User: What surface does this antibody Fv cover on the sensor protein CitS from Halalkalibacterium halodurans?

Target: AQTHEFSNKLNTISGFLQLGKIDEAVDFIQKERKIQQEWIHFFIERVNDPTVSAVLLGKISQAQELGIDVDIDPSSQLLTPLQERQQELLVTMIGNLLENAFDALLASGIENKKIYISFTDMGDDFIFEVEDNGPGIPPQLMESIFEEGFSTKEGTHRGFGLALVKKAVHELGGAIFLEEGELGGACFVLTIPKHE

Starting Fv: VH: EVQLVESGGGLVQPGGSLRLSCAASGFTFSIYYIHWVRQAPGKGLEWVARISPSHGYTRYADSVKGRFTISADTSKNTAYLQMNSLRAEDTAVYYCARGGYRWPFDSWGQGTLVTVSS VL: DIQMTQSPSSLSASVGDRVTITCRASQSIYSYVAWYQQKPGKAPKLLIYTASKLESGVPSRFSGSRSGTDFTLTISSLQPEDFATYYCQQHHSWPRTFGQGTKVEIK

A model of the two together, with the target as the first chain:
């Protein structure tokens, strides 16, 4: 899926050039660069940790290549400094939650794939939320999706990702919750104490 | 220190219009949600609307959708509530408040009274 | 919309009394409940956020707790300045919704 979206963009550029529409090719390239710059500006203003910013930017770029529309709650902020271990584990957890959302959406057949990200440091906890508009998690599976080896039964990488997230958040004294999201899919919420 | 100062309240007839202002200081205006919350005389609190000043994203309570418009001017650190087609049940003290994602209203203005009466 | 059902609507108490006010959410909101104090003619003031966390500058006689979808504000030893109306509010979902309030009056 990643290679298809990238190839489509290259084919579009090539098509404009083969037709002699150089201005259209330049405009297409400039639009792609502008979108990345807008996200960079958002993260400079709202996220003091460059490693967390880099993970989020990389995953947003990956989502674009997969045809997934990503939006971030405009009041999101992570300005409080992270301890080294918090940073390491948060980066891992964010990456795995977003990969989980990508996998659910790509398997779903939903045409208008969407992910909504929210985060805050305004209280005693860091809170991070990843929501998709995919099929959600059946109630029968809610406990088992965090178990190590769940995906080996299904042959998917989701079992490693969510089990790792649960282990990581527990090490930080926090918790992970699964909620019914406003988009109709899964909504995973991490809470991490700032001090523990 | 965080401050929110409302203005623009007054007496208006049913069907009329009024614009409230909320001047903010002491915090980074653009990155928080700014809200309007109202309280009818002798009654409880009702959330009315919110805006993200930097993105312009808004949400409204069902009771005011289509009649009220929230907006913000980041260059003036000011949020506004344009109230049209006013009804008697819109009579209330209107508070401006600061909030965010899964965060309560941690700072409030003093309120401005809107009276809708013939 | 998430309904917050607050009780009692009013109560009478003496200085030094332990006061308990409850609030029930119509669905799971985890711990995302705030408590506000409002005195006549004044704006509400945040006391408690995330069910049990004390806002800066709020006296330690105020505390909050959660059991499932039931939330409690406790004043351990009521002081003269605590006679006011108290509101719960969920800060989990949009729209934000409040309980109807509890007026705490002098006995």

Model: It covers a patch of strands and neighbouring loops, where acidic side chains mingle with hydrophobic ones. All structures and binding changes here come from computer prediction rather than laboratory measurement. Residues are numbered sequentially along each chain.

User: True or false: changing heavy-chain tyrosine 33 to glutamine strengthens binding.

Model: False; predicted binding gets much weaker. In CDR-H1, Tyr33 hydrogen-bonds to target Asp73 and rests against Asp73, Pro74 and Ser75. The mutant has no reliable pose, so perhaps flexible glutamine cannot supply the support a ring gives.

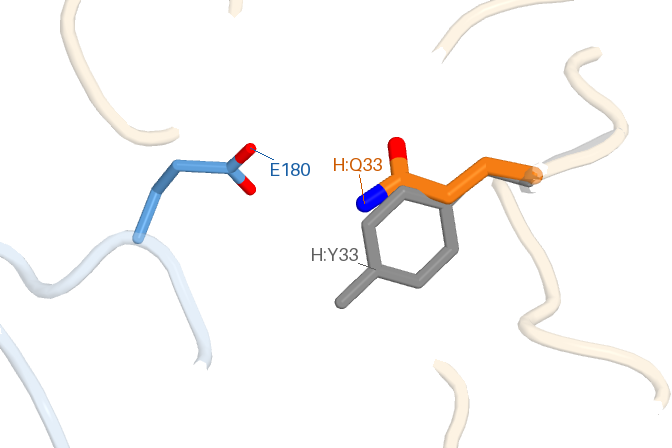
Heavy-chain tyrosine 33 (gray) to glutamine (orange), with target Glu180 (blue) and the old binder overlaid on the new pose. Only one of the repeated predictions is pictured each time, with dashes for its possible hydrogen bonds; the text counts only contacts that most of the models share.

User: Tell me if heavy-chain tyrosine 33 to histidine compromises binding.

Model: It doesn't; it greatly strengthens predicted binding, making this the running best. His33 keeps the hydrogen bond to target Asp73 but lets go of Pro74 and Ser75. The pose shifts: heavy-chain Arg50 gains a salt bridge to target Glu182, and heavy-chain Ile31 and His55 reach Pro74 and Asp71, while CDR-H1 loses contacts with Glu45 and Met122. The smaller ring may permit this reseating.

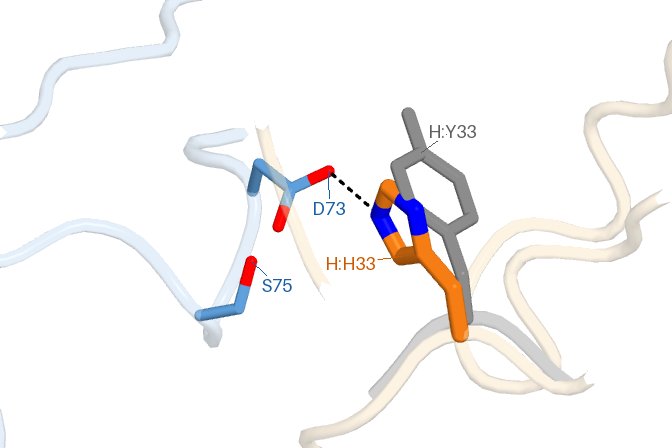
Heavy-chain tyrosine 33 to histidine, with target Asp73 and Ser75.

User: Suppose someone changes heavy-chain histidine 55 to isoleucine. Is that an upgrade?

Model: No, a large predicted downgrade. His55 in CDR-H2 lies against target Asp71, Pro74 and Tyr116. With isoleucine the antibody cannot be placed confidently; a branched hydrocarbon may suit this partly polar patch poorly.

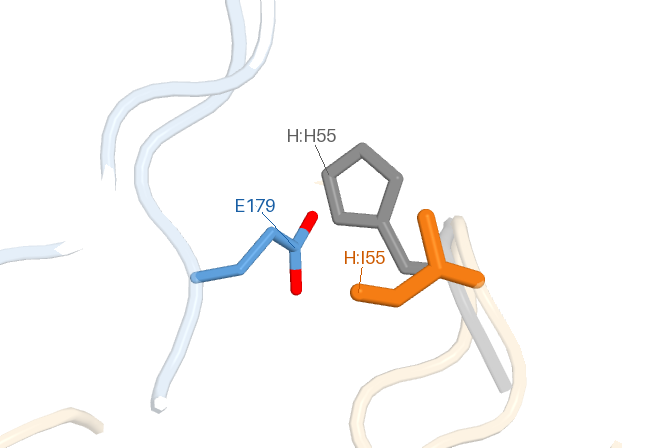
Heavy-chain histidine 55 to isoleucine, with target Glu179.

User: True or false: light-chain tyrosine 49 to aspartate improves binding.

Model: False; modelled binding falls sharply. This framework tyrosine leans on target Met122, and the mutant's docking is uncertain. Aspartate probably makes a poor partner for methionine's nonpolar side chain.

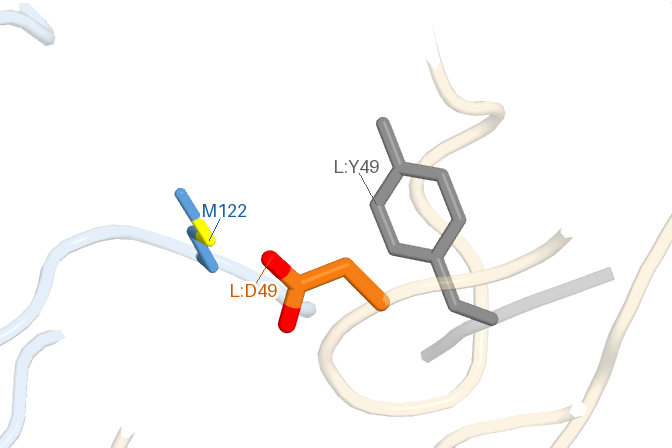
Light-chain tyrosine 49 to aspartate, with target Met122.

User: Does heavy-chain arginine 102 to glutamine compromise binding?

Model: Yes, severely, in the prediction. Arg102 in CDR-H3 forms salt bridges with target Glu129 and Glu179 and touches Thr120 and Ile127. Neutral glutamine cannot make those bridges, which may be why no dependable pose emerges.

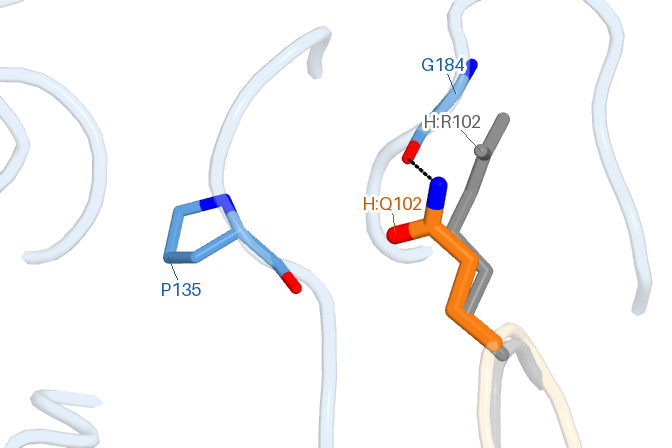
Heavy-chain arginine 102 to glutamine, with target Pro135 and Gly184.

User: Would heavy-chain serine 52 to glycine be an upgrade?

Model: No, a steep computed downgrade, with no trustworthy pose. Ser52 only grazes target Asp73 and Tyr116, so its contacts don't explain the loss. Glycine might loosen CDR-H2.

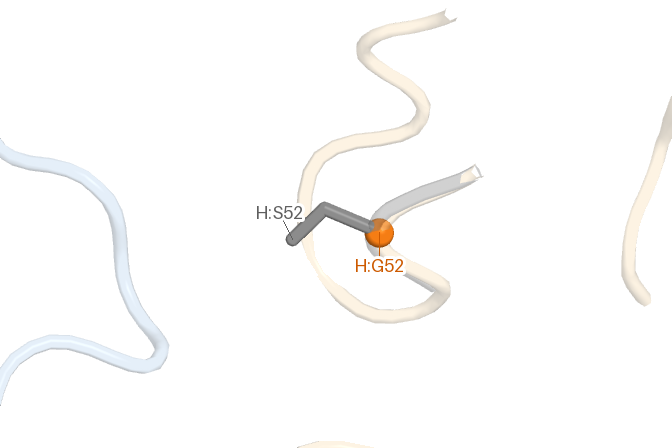
Heavy-chain serine 52 to glycine, with no target residue near enough to draw.

User: True or false: heavy-chain tryptophan 103 to arginine strengthens binding.

Model: False; predicted binding is essentially unchanged, so Trp103 stays in CDR-H3. Both side chains contact target Ser75 and Met122. Arginine adds hydrogen bonds to Gln77 and the Ser75 backbone, and others appear elsewhere, but repulsion from nearby target Arg46 may offset them.

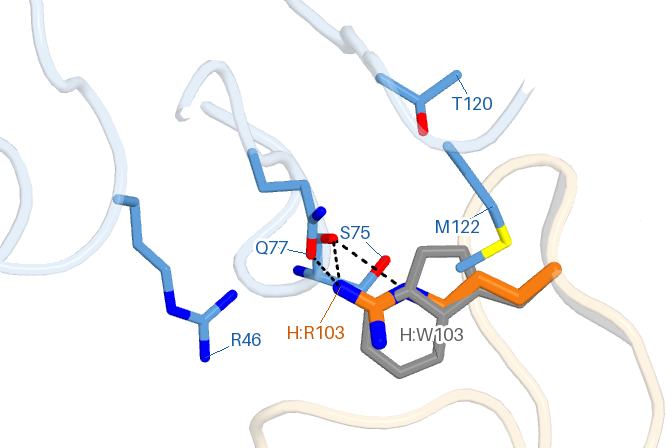
Heavy-chain tryptophan 103 to arginine, with target Arg46, Ser75, Gln77 and Met122.

User: Tell me if light-chain histidine 92 to tyrosine compromises binding.

Model: It doesn't; modelled binding strengthens, and the replacement joins the running best. His92 in CDR-L3 just brushes target Glu179, whereas tyrosine settles against Ile127. That hydrophobic contact seems to outweigh heavy-chain Ile31 losing touch with target Pro74.

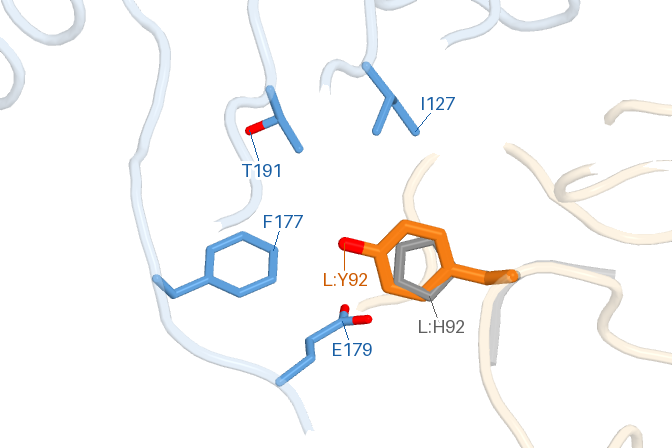
Light-chain histidine 92 to tyrosine, with target Ile127, Phe177, Glu179 and Thr191.

User: Suppose someone switches light-chain serine 31 to arginine. Is that an upgrade?

Model: No, a major predicted downgrade. Ser31 in CDR-L1 sits against target Asp124 and hydrogen-bonds to its backbone. The mutant finds no convincing pose; despite the acidic surroundings, arginine may be too bulky.

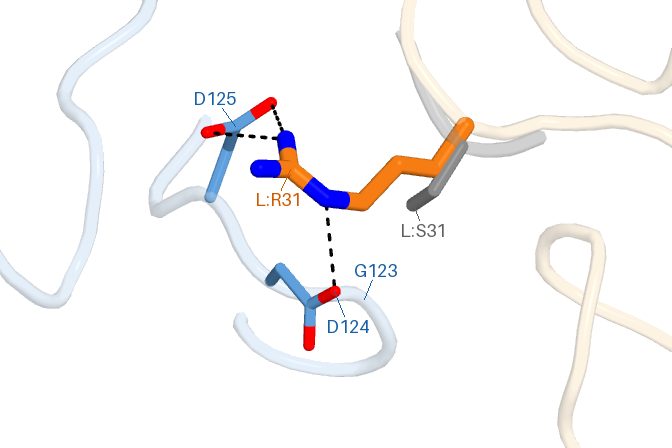
Light-chain serine 31 to arginine, with target Gly123, Asp124 and Asp125.

User: True or false: heavy-chain arginine 102 to lysine improves binding.

Model: False; computed binding is far weaker, and the pose becomes uncertain. Since glutamine also fares badly and lysine's charge is no rescue, bridging target Glu129 and Glu179 probably needs arginine's broad, forked guanidinium group.

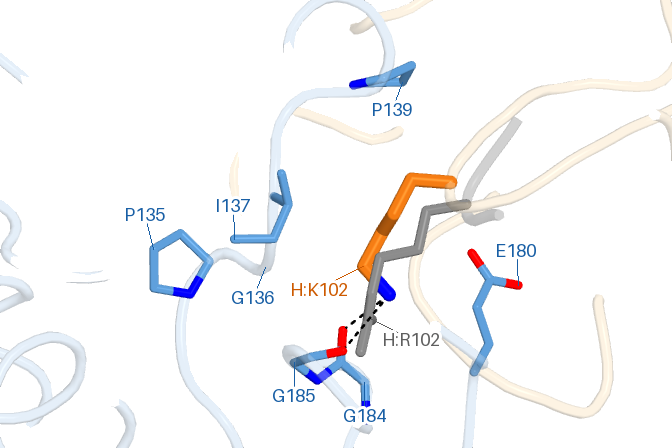
Heavy-chain arginine 102 to lysine, with target Pro135, Ile137, Glu180 and Gly184.

User: Does heavy-chain glycine 100 to alanine compromise binding?

Model: Yes, predicted binding suffers badly, with no reliable docking. Gly100 hardly meets target Ser75, so contacts offer little explanation. CDR-H3 may need a backbone shape or tight clearance that glycine allows.

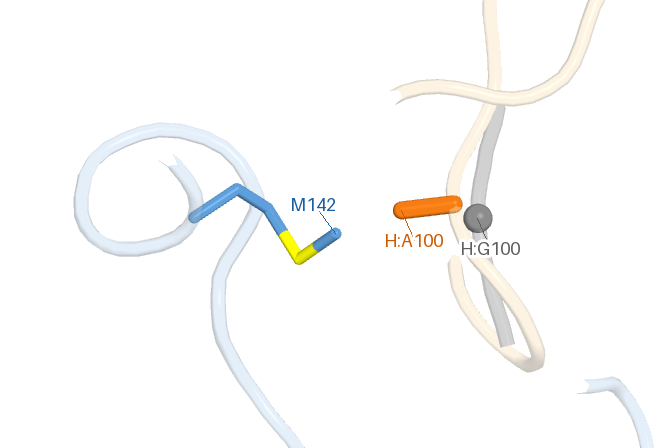
Heavy-chain glycine 100 to alanine, with target Met142.

User: Would heavy-chain histidine 33 to arginine be an upgrade?

Model: No, a large modelled downgrade. The hydrogen bond to target Asp73 becomes a salt bridge, and some contacts appear elsewhere. However, heavy-chain Ile31 and Tyr101 lose hydrogen bonds to target Ser75 and Glu129, and heavy-chain Arg59 loses its bridge to Glu182. The long side chain apparently buys one attraction by disturbing the wider interface.

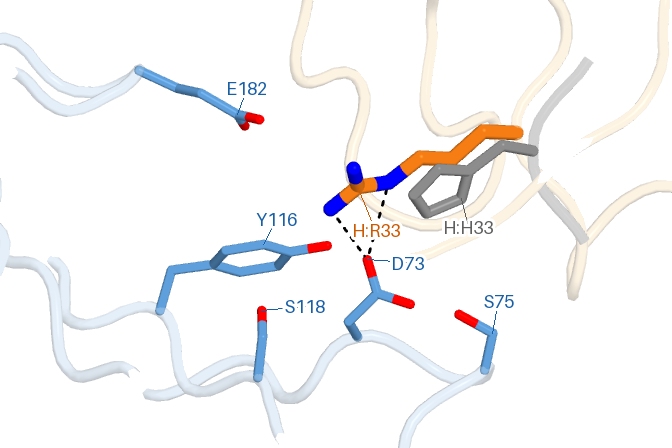
Heavy-chain histidine 33 to arginine, with target Asp73, Ser75, Tyr116 and Glu182.

User: True or false: heavy-chain arginine 50 to lysine strengthens binding.

Model: False; expected binding drops steeply. Arg50 in CDR-H2 pairs with target Glu182, while the mutant cannot be positioned with confidence. Lysine keeps the charge but may lack the reach or geometry.

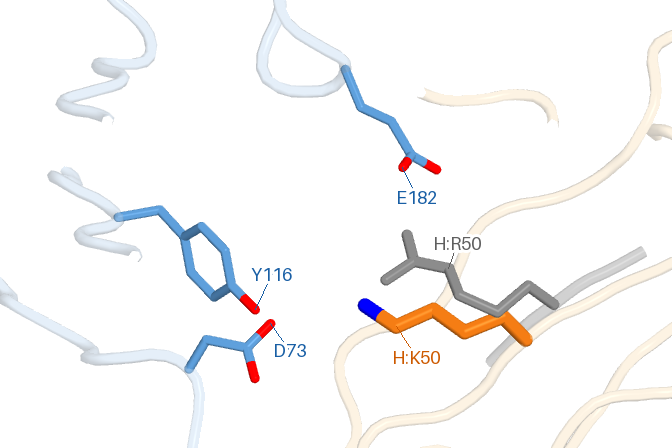
Heavy-chain arginine 50 to lysine, with target Asp73, Tyr116 and Glu182.

User: Tell me if light-chain threonine 50 to alanine compromises binding.

Model: It doesn't; predicted binding improves, giving a new running best. Thr50 in CDR-L2 touches target Met122 and Gly123; alanine retains only Met122. Light-chain Tyr32 gains contact with target Thr120, while heavy-chain Arg59 loses some packing against Glu182. The smaller side chain may let the light chain settle more comfortably.

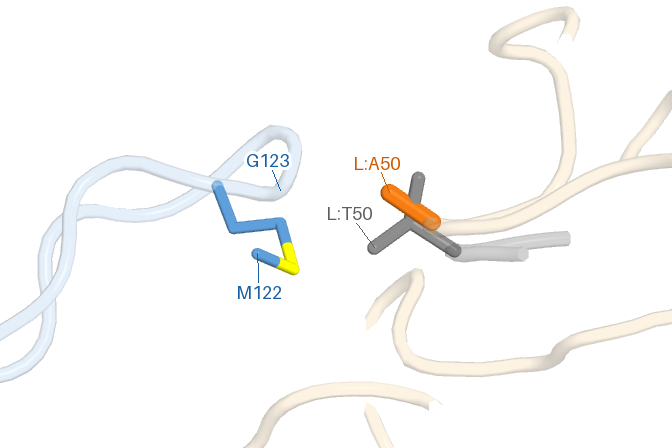
Light-chain threonine 50 to alanine, with target Met122 and Gly123.

User: Which mutant is best overall?

Model: The one combining heavy-chain tyrosine 33 to histidine, light-chain histidine 92 to tyrosine and light-chain threonine 50 to alanine. It is predicted to bind far better than the start, with a confidently modelled interface.

Its sequence: VH: EVQLVESGGGLVQPGGSLRLSCAASGFTFSIYHIHWVRQAPGKGLEWVARISPSHGYTRYADSVKGRFTISADTSKNTAYLQMNSLRAEDTAVYYCARGGYRWPFDSWGQGTLVTVSS VL: DIQMTQSPSSLSASVGDRVTITCRASQSIYSYVAWYQQKPGKAPKLLIYAASKLESGVPSRFSGSRSGTDFTLTISSLQPEDFATYYCQQHYSWPRTFGQGTKVEIK

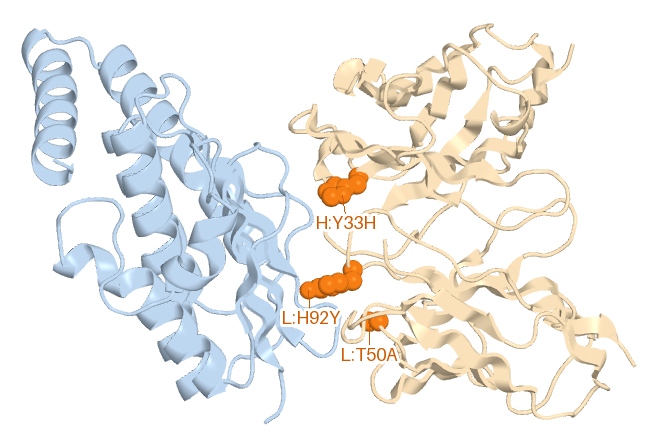
The whole final complex, with the target pale blue, the binder pale orange and the replaced side chains as orange spheres.

User: What does this target want from a binder?

Model: The predictions favor arginines facing its glutamates: heavy-chain Arg102 for Glu129 and Glu179, and heavy-chain Arg50 and Arg59 for Glu182. Compact polar rings suit its Asp73 and Asp71, met by heavy-chain His33 and His55.

Larger aromatics cover the nonpolar surface, with heavy-chain Tyr101 and light-chain Tyr32 and Tyr92 on target Ile127, and light-chain Tyr49 on Met122. Heavy-chain position 103 accepts tryptophan or arginine. Small residues are favored at heavy-chain Gly100 and light-chain Ser31 and Ala50, although heavy-chain Ser52 is best not trimmed to glycine.

The predictions argue against lysine at heavy-chain 50 or 102, aspartate against target Met122, and adding arginine merely because an acidic residue is nearby.